How a GyrI-like domain meets a small helical binder

A phenylalanine sits exposed in a loop of this target, an oily ring where a protein surface is more often polar. A second phenylalanine lies close by at the start of a helix, and around them are charged lysines, an aspartate and exposed backbone. A binder for this site has to satisfy both kinds of surface at once.

The target is a GyrI-like small molecule binding domain-containing protein from Actinomycetota. The binder is a minibinder of 73 residues, built from short helices. Structures and outcomes alike are computed, not measured: they are a model's scoring of the interface, and whether any of these designs really binds is unknown.

Target sequence: MKIVSGPEVVRRTEVPYVAFRDRVPFKGFATHTTAMHGELARWLKRHPVDVTGPQFLRLHVIDLSDRATVSVAVPVGSADAAAQVVEGDEDSRMVADVVPAGRYATLTYMNHGVKANLALTKWCAAQGHEIERLRDDTGNTFVARLETLLTDPAQEPRVARQVVRLDFKLVD
Starting binder sequence: MSKAERIEALFDRLMEAVERLAPGSSADEVEGAQFYLWMLYDAGASSERIRRFLARAASGNSEIYRRLEEALD

Predicted starting complex, target first:
């Protein structure tokens, strides 16, 4: 793993988005989510959407089911634009949502995503930064936990050269 | 479920995942076990307890222990 920047705390504005949302097995998580990013890229070629930034993955739920609930997403200009895209689409996996504004712990890395995720988790604990969760019966439901692809995999296919930004929403 | 009960359940799931691993296990299979390691840290389990657990769970299999421990460093 190579740290490109961070860890640090930043304040971010809210981000409306459209996404494919699905449950993905822990076994082969990287393979499955890479395929979802490719699927979204192909979907975007067929559907004119005003994309405002790079693709990202939002991790919603990690529980004792050996699966995670994720969104593979692109940001769009407004929540209304996102809602119109979803209403016009036949794919039931397509959703519109918003990444909340607030404080985020952030780390930008190359290579070894599991190691980077753990490093930011440990850093938050060491600094006394609390990762914000929803109160529910399922346990690990995150308010916002993101992996943003700062390099385009189509332009840079080498996984070790991918630049990824982690963002963990913190309790304000 | 209490924090302590969640940590115990996570150790049980980690043990189950590690028991399925062998020296030739794929990166995908190891990734499955690494999710539970991450969840343990996130739930507040101590690093010392996690490392002791891994040493016991991987008993006699230094390659599996090393592959799982790489995420801890």
């Amino acid at each position: 793993m190579k740290i490109v920047s961070g860890p640090e705390v930043v304040r971010r504005t809210e981000v409306p988005y459209v996404a494919f949302r699905d449950r993905v097995p822990f076994k082969g998580f990287a393979t499955h989510t890479t395929a979802m990013h490719g699927e979204l890229a192909r979907w975007l070629k067929r559907h004119p959407v005003d994309v405002t930034g790079p693709q990202f993955l939002r991790l919603h739920v990690i529980d004792l089911s050996d699966r995670a609930t994720v969104s593979v997403a692109v940001p769009v200009g407004s929540a209304d634009a996102a809602a119109q895209v979803v209403e016009g689409d036949e794919d039931s996996r397509m959703v519109a949502d918003v990444v909340p504004a607030g404080r985020y712990a952030t780390l930008t890395y190359m290579n070894h995503g599991v190691k980077a995720n753990l490093a930011l988790t440990k850093w938050c604990a060491a600094q006394g930064h609390e990762i914000e969760r929803l109160r529910d019966d399922t346990g690990n439901t995150f308010v916002a936990r993101l992996e943003t692809l700062l390099t385009d995999p189509a332009q840079e296919p080498r996984v070790a050269r991918q630049v990824v930004r982690l963002d963990f929403k913190l309790v304000d | 479920m209490s924090k302590a009960e969640r940590i115990e359940a996570l150790f049980d799931r980690l043990m189950e995942a590690v028991e399925r691993l062998a020296p030739g296990s794929s990166a995908d299979e190891v990734e499955g076990a690494q999710f539970y390691l991450w969840m343990l840290y996130d739930a507040g389990a101590s690093s010392e307890r996690i490392r002791r657990f891994l040493a016991r769970a991987a008993s006699g299999n230094s390659e599996i222990y090393r592959r799982l421990e790489e995420a801890l460093d």

The loop phenylalanine is the target's Phe26, and its neighbor is Phe29. In the starting design, helix 2 of the binder does most of the work. Its Phe35, Tyr36 and Met39 pack on Phe26, while its Trp38 reaches the target's Ile62, Asn117, Leu118, Phe142 and Arg145. Helix 1 meets the target's Leu64 and Asp66, and helix 4 lies near Lys115 and Lys122. Each mutant below is compared with the running best, which at first is the starting design. A mutation is carried forward only when its mutant becomes the new running best.

Is binding to the target diminished in the Arg13Tyr variant?

Prediction: Yes, diminished. The running best stays as it was. Arg13 is on the binder's helix 1, where its side chain hydrogen-bonds to the backbone of the target's Leu64, packs on that leucine and forms a salt bridge with Asp66. Tyr13 keeps only the packing. Elsewhere, the binder's Tyr36 loses its hydrogen bond to Asp66. A likely reason is that tyrosine has no positive charge to offer the acidic Asp66.

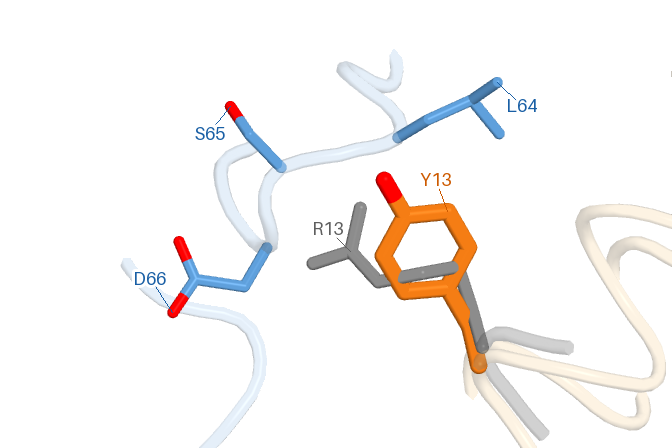
Close-up of Arg13Tyr, with the old side chain gray, the new one orange and the target's Leu64, Ser65 and Asp66 in blue. In every panel, a dashed line is a polar contact in that particular model; the discussion ignores those that don't recur across predictions.

Does Gly32Pro bring about stronger binding than that of the running best?

Prediction: Yes, much stronger binding results, and Pro32 is carried forward. Position 32 is near the start of the binder's helix 2. Glycine has no side chain and makes only slight contact with the target's Phe26 and Lys27; proline packs on both. The binder's Glu31 also gains a hydrogen bond to the backbone of Gly28, although Asp28 loses its backbone hydrogen bond there and Glu29 its packing on Lys27. Proline's added nonpolar surface probably suits Phe26, and its stiffness may help too.

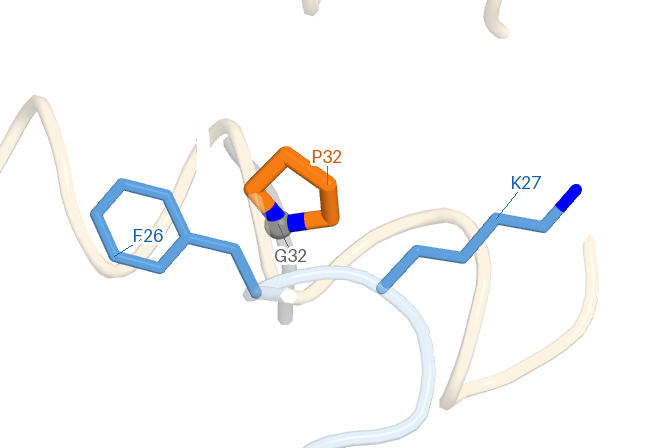
Close-up of Gly32Pro, showing the target's Phe26 and Lys27.

Does Glu70Asp compromise binding relative to the running best?

Prediction: No, it matches it. The mutation is not kept. Glu70 is on the binder's helix 4, and its backbone hydrogen-bonds to the target's Lys115. With Asp70 that bond is gone and only a faint contact remains. Both side chains are acidic, differing only in length, so the charge facing Lys115 is unchanged. The lost bond seems to matter little.

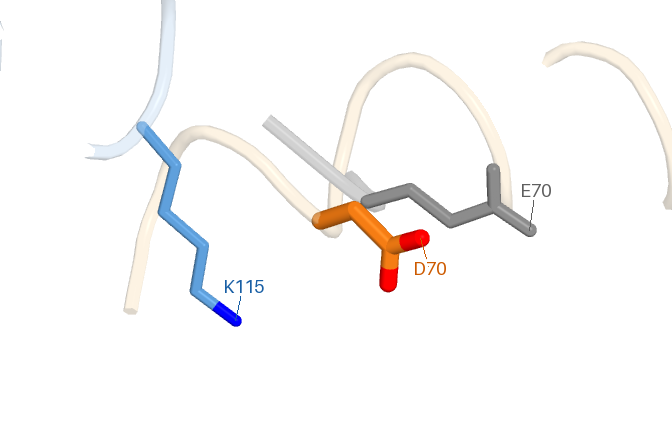
Close-up of Glu70Asp, showing the target's Lys115.

Is binding to the target diminished in the Gln34Tyr variant?

Prediction: No; it is enhanced. Tyr34 joins Pro32 in the running best. This helix 2 residue packs on the target's Val114 both before and after the mutation, so the list of contacts at the position does not change. Elsewhere, the binder's Asp28 regains its backbone hydrogen bond with Gly28, while Glu70 loses its own to Lys115. An aromatic ring can cover more of a nonpolar valine than glutamine's polar chain can, which may be the reason.

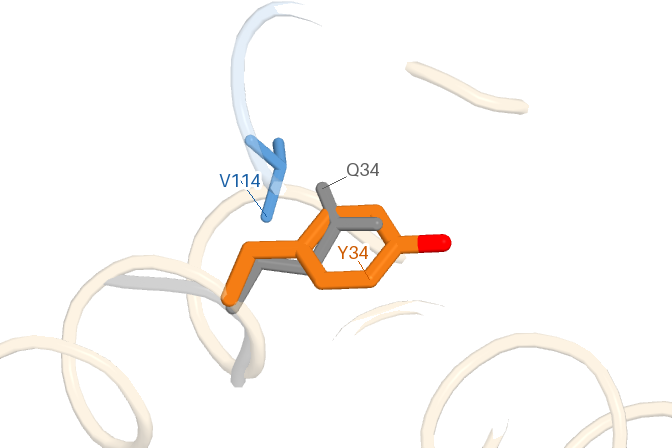
Close-up of Gln34Tyr, showing the target's Val114.

With Tyr34 now in place, does Glu70Asp bring about stronger binding than that of the running best?

Prediction: No; binding matches the reference, and Glu70 stays. This time the starting point differs, because the binder's Glu70 has only a faint contact with the target's Lys115. Asp70 forms a salt bridge with that lysine. Opposite charges attract, yet no gain is predicted. One plausible reading is that a salt bridge at the edge of an interface adds little, since both partners are otherwise well served by water.

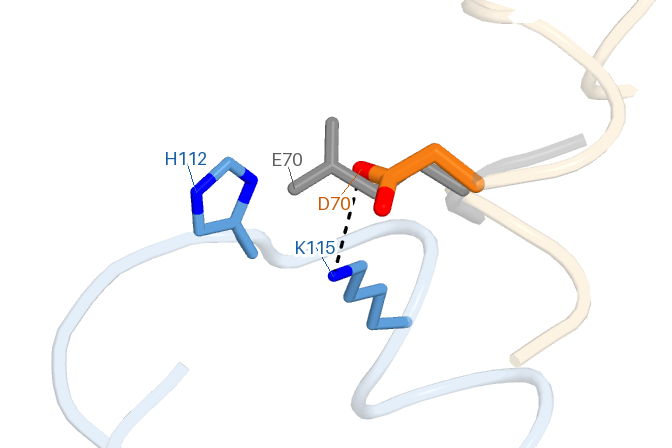
Close-up of Glu70Asp in the design carrying Tyr34, showing the target's His112 and Lys115.

Does Leu72Ile compromise binding relative to the running best?

Prediction: No, the two are level. Leu72 is retained. It lies near the end of the binder's helix 4, where its backbone hydrogen-bonds to the target's Lys122. Ile72 keeps that bond and adds packing on Leu118. Leucine and isoleucine are equally oily and nearly the same size, which fits the lack of change.

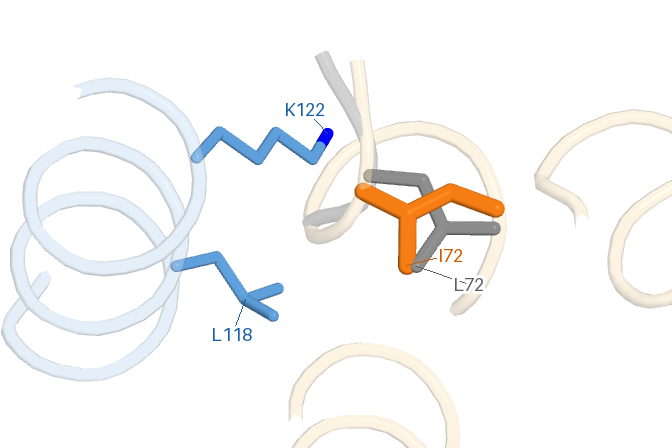
Close-up of Leu72Ile, showing the target's Leu118 and Lys122.

Is binding to the target diminished in the Tyr34Ser variant?

Prediction: Yes, diminished, so Tyr34 stays. On helix 2, the tyrosine packs on the target's Val114. Serine is small and polar, and little more than a trace of that contact survives. No other contact changes, so the loss of nonpolar cover over Val114 is the likely cause. This agrees with the gain predicted when tyrosine first replaced glutamine here.

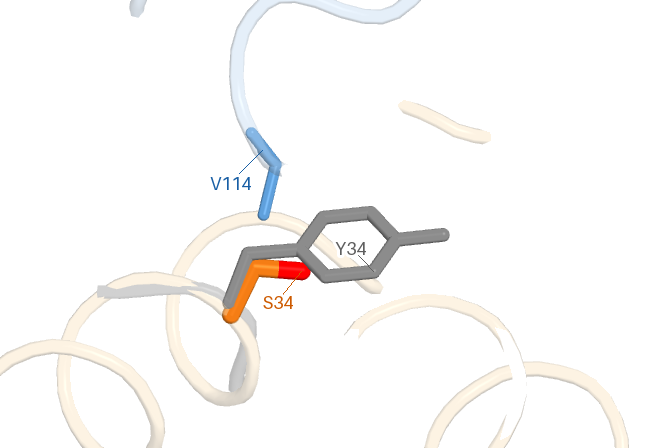
Close-up of Tyr34Ser, showing the target's Val114.

Does Glu31Met bring about stronger binding than that of the running best?

Prediction: No; binding is about equal, and Glu31 is kept. The glutamate's side chain hydrogen-bonds to the backbone of the target's Gly28, Phe29 and Ala30, and packs on the first two. Met31 gives up all of this and packs on Phe26 and Val114 instead. Nearby, the binder's Trp38 and Tyr41 gain packing on Thr121, while Trp38 loses Asn117. Oily contacts may be making up for the lost hydrogen bonds.

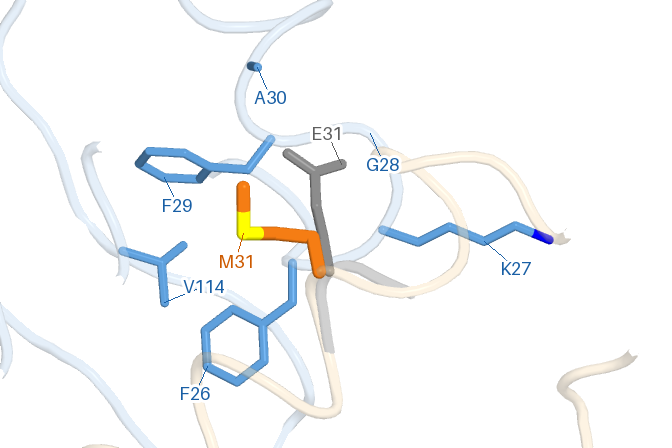
Close-up of Glu31Met, showing the target's Phe26, Lys27, Gly28, Phe29, Ala30 and Val114.

Does Glu70Asn compromise binding relative to the running best?

Prediction: No, it matches it. Glu70 remains in the running best. Asn70, on the binder's helix 4, hydrogen-bonds to the target's Lys115 through its backbone and also makes a further hydrogen bond to that residue. Glutamate had only a light touch there. Asparagine carries no charge, so a negative charge at this position does not appear to be essential.

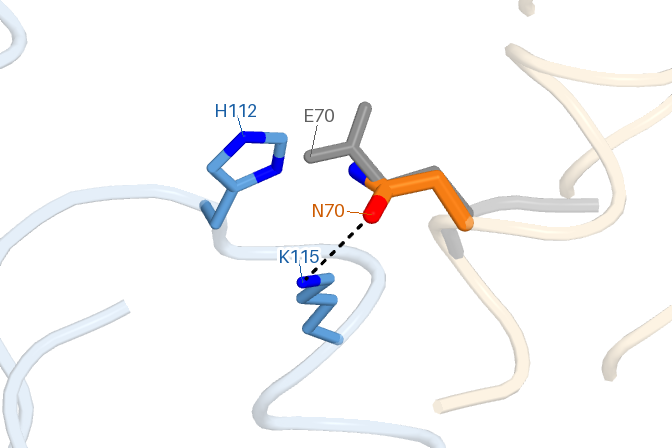
Close-up of Glu70Asn, showing the target's His112 and Lys115.

Is binding to the target diminished in the Leu72Lys variant?

Prediction: Yes, diminished, and Leu72 stays. The backbone hydrogen bond from position 72 to the target's Lys122 is present before and after, so it cannot account for the drop. What changes is the side chain: an oily one gives way to a positive one close to a positive lysine. Repulsion between like charges is a reasonable inference.

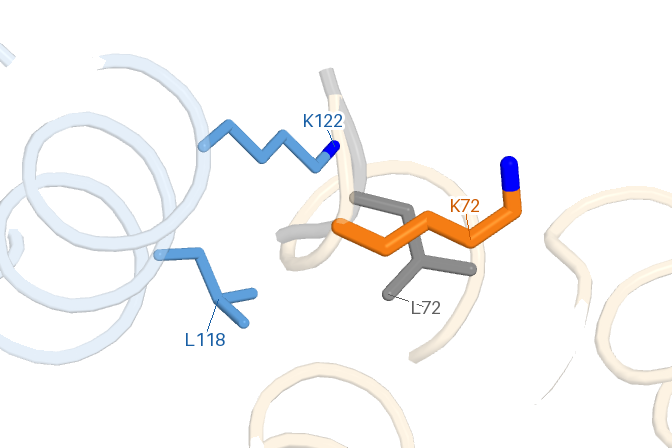
Close-up of Leu72Lys, showing the target's Leu118 and Lys122.

Does Glu31Phe bring about stronger binding than that of the running best?

Prediction: No, binding weakens. Glu31 is kept. Phe31 loses the glutamate's hydrogen bonds to the backbone of the target's Gly28, Phe29 and Ala30, and packs on Phe29, Ala30 and Val114. The binder's Trp38 gains packing on Thr121. Losing the hydrogen bonds is not a full explanation, because the Glu31Met mutant loses them too and holds level. Phenylalanine's bulky, rigid ring may fit less well than methionine's flexible chain, but the contacts do not prove it.

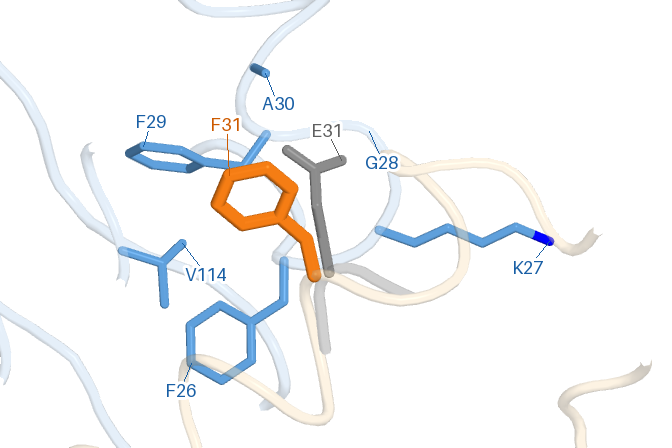
Close-up of Glu31Phe, showing the target's Phe26, Lys27, Gly28, Phe29, Ala30 and Val114.

Does Arg13Val compromise binding relative to the running best?

Prediction: Yes, it compromises it, and Arg13 stays. In the current design this helix 1 arginine hydrogen-bonds to the backbone of the target's Leu64 and packs on it, without the earlier salt bridge to Asp66. Val13 has no lasting contact with the target at all. The binder's Tyr36 also loses its hydrogen bond to Asp66 and its packing there. Valine is short and cannot hydrogen-bond through its side chain, which probably explains much of the loss.

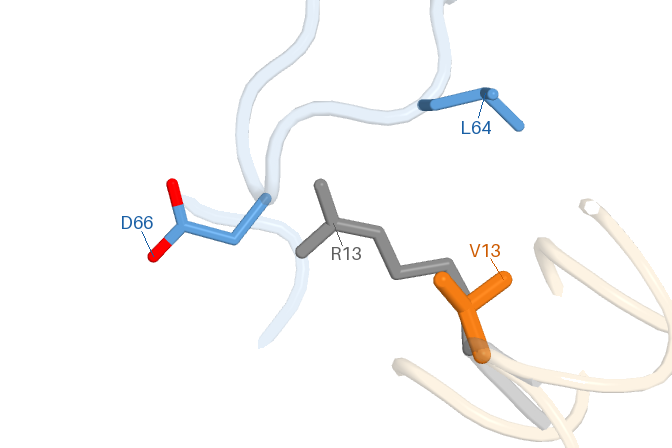
Close-up of Arg13Val, showing the target's Leu64 and Asp66.

Is binding to the target diminished in the Phe35Asp variant?

Prediction: Yes, severely diminished. Phe35 stays. It sits on the binder's helix 2 and packs on the target's Phe26, Phe29 and Ile62. Asp35 keeps only Phe26. The binder's Glu31 also loses its hydrogen bond to the backbone of Gly28, though Trp38 and Tyr41 gain packing on Thr121. A charged side chain is a poor partner for such an oily patch, which likely drives the drop.

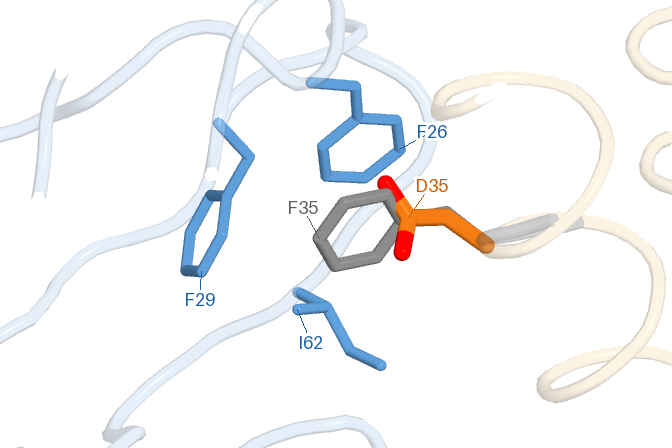
Close-up of Phe35Asp, showing the target's Phe26, Phe29 and Ile62.

Does Phe35Gln bring about stronger binding than that of the running best?

Prediction: No, binding weakens greatly, and Phe35 is kept. Gln35 also holds on to the target's Phe26 alone, losing Phe29 and Ile62, and the binder's Trp38 loses its packing on Ile62. Glutamine is uncharged, so charge is not needed to cause a large loss here. Polarity in place of an oily ring appears to be enough.

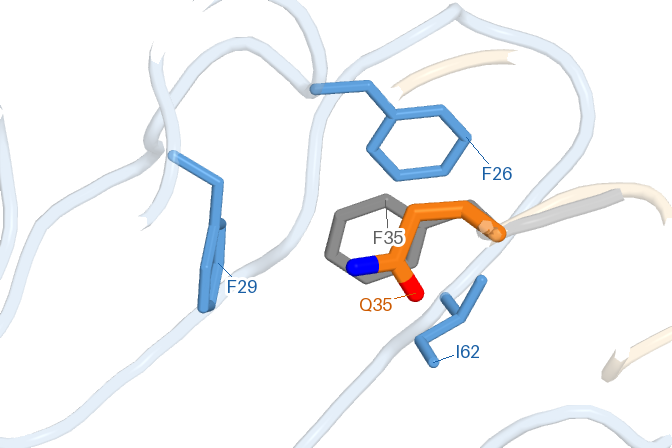
Close-up of Phe35Gln, showing the target's Phe26, Phe29 and Ile62.

Does Asp73Lys compromise binding relative to the running best?

Prediction: No, it matches it. Asp73 stays. It is the binder's last residue, in a loop, and has no lasting contact with the target. Lys73 only grazes the target's Lys115, while the binder's Glu70 gains packing and a salt bridge with that same lysine. As with the earlier Asp70 mutant, a salt bridge to Lys115 brings no predicted benefit.

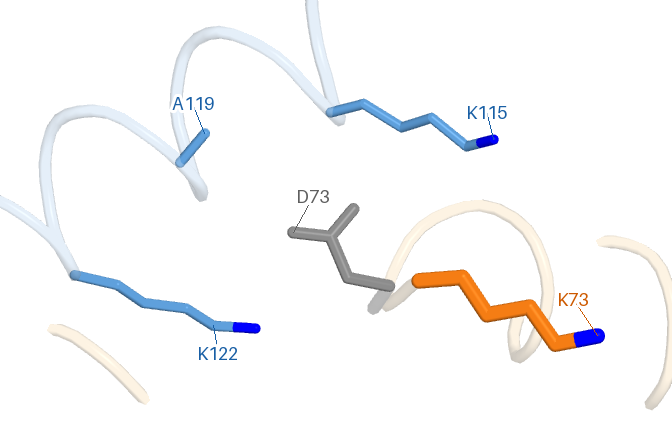
Close-up of Asp73Lys, showing the target's Lys115, Ala119 and Lys122.

Is binding to the target diminished in the Phe35Trp variant?

Prediction: Yes, diminished, though less severely than with aspartate or glutamine. Phe35 stays. Trp35 keeps the packing on the target's Phe26, Phe29 and Ile62 and even adds Leu59. More contacts do not mean a better prediction here. Tryptophan is aromatic like phenylalanine but larger, so the likely problem is size: the space may suit one ring better than two.

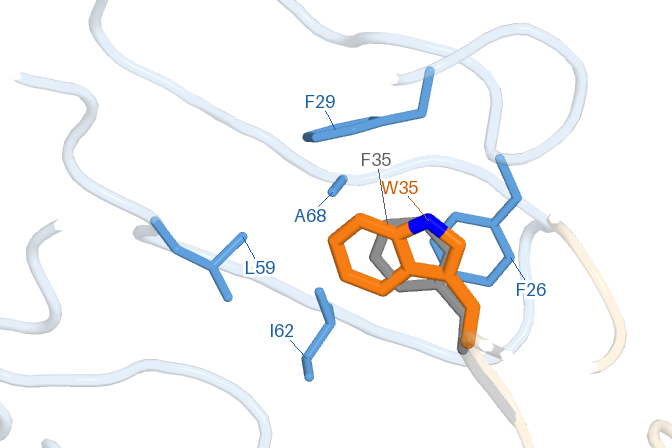
Close-up of Phe35Trp, showing the target's Phe26, Phe29, Leu59, Ile62 and Ala68.

Does Glu70Tyr bring about stronger binding than that of the running best?

Prediction: No; binding matches the reference, and Glu70 is retained. Tyr70 packs on the target's His112 and Lys115, where glutamate made only slight contact with the lysine. Even a large aromatic side chain changes little at this helix 4 position, which suggests that it lies outside the part of the interface that matters most.

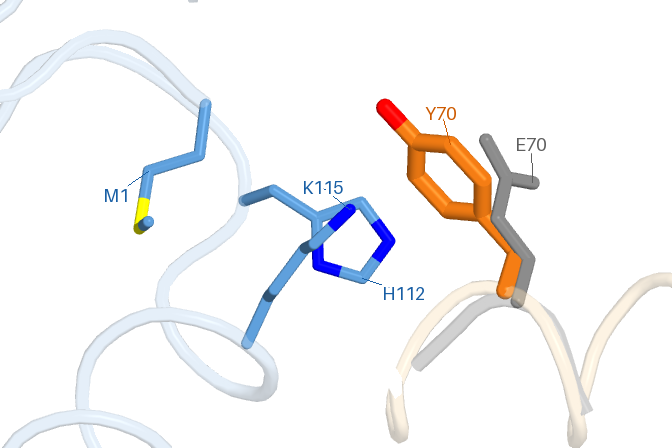
Close-up of Glu70Tyr, showing the target's Met1, His112 and Lys115.

Does Ala71Val compromise binding relative to the running best?

Prediction: No, it is on a par, and Ala71 stays. This residue of the binder's helix 4 lightly touches the target's Val114, Lys115 and Leu118. Valine, slightly larger and still nonpolar, packs on all three. The contacts improve but the prediction does not, and nothing in them explains why.

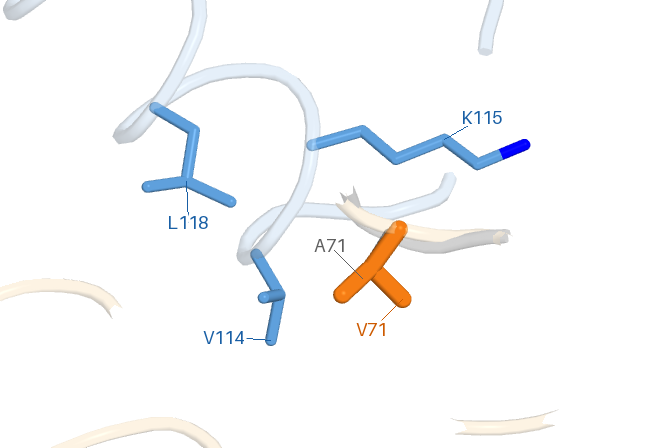
Close-up of Ala71Val, showing the target's Val114, Lys115 and Leu118.

The overall best is therefore the starting design with Gly32Pro + Gln34Tyr, predicted to bind far better than the start.

Final binder sequence: MSKAERIEALFDRLMEAVERLAPGSSADEVEPAYFYLWMLYDAGASSERIRRFLARAASGNSEIYRRLEEALD

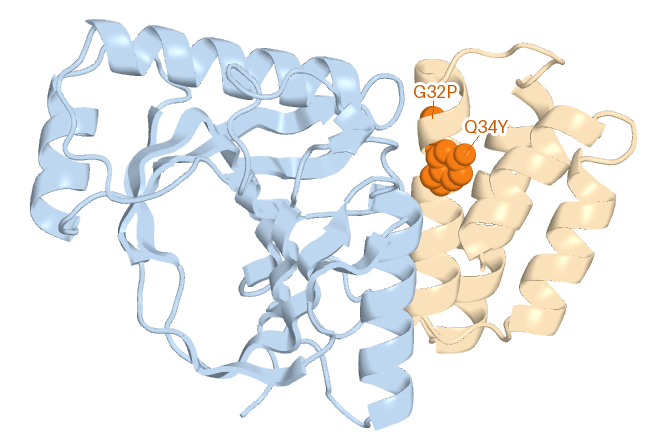
The whole final complex, with the target pale blue, the binder pale orange and the side chains that differ from the start shown as orange spheres.

What does this target want from a binder? The predictions favor an oily, aromatic core on helix 2. Position 35 carries the most weight among those tested: it needs phenylalanine, facing the target's Phe26, Phe29 and Ile62. Polar or charged side chains there are predicted to be very costly, and tryptophan too is a step down. Position 34 favors tyrosine over glutamine or serine against Val114. Position 32 favors proline over glycine beside Phe26 and Lys27, though no other residue was tried there.

Around that core, position 13 favors arginine, whose side chain can hydrogen-bond to the backbone of Leu64; tyrosine and valine both lose that bond and fare worse. Position 31 accepts glutamate or methionine but not phenylalanine, for reasons that remain uncertain. Position 72 accepts leucine or isoleucine, while lysine is best avoided near the target's Lys122. Positions 70, 71 and 73 look forgiving: the mutations tried there neither help nor harm, even when they add contacts to Lys115.

The binder's Trp38, Tyr36, Met39 and Asp42 also make contacts in the final model, but they were never mutated, so their importance is untested. The broader lesson is that the kind of contact and its fit matter more than the number of contacts. For this site, the predictions favor spending effort on the oily patch around Phe26 before adding salt bridges at the edge.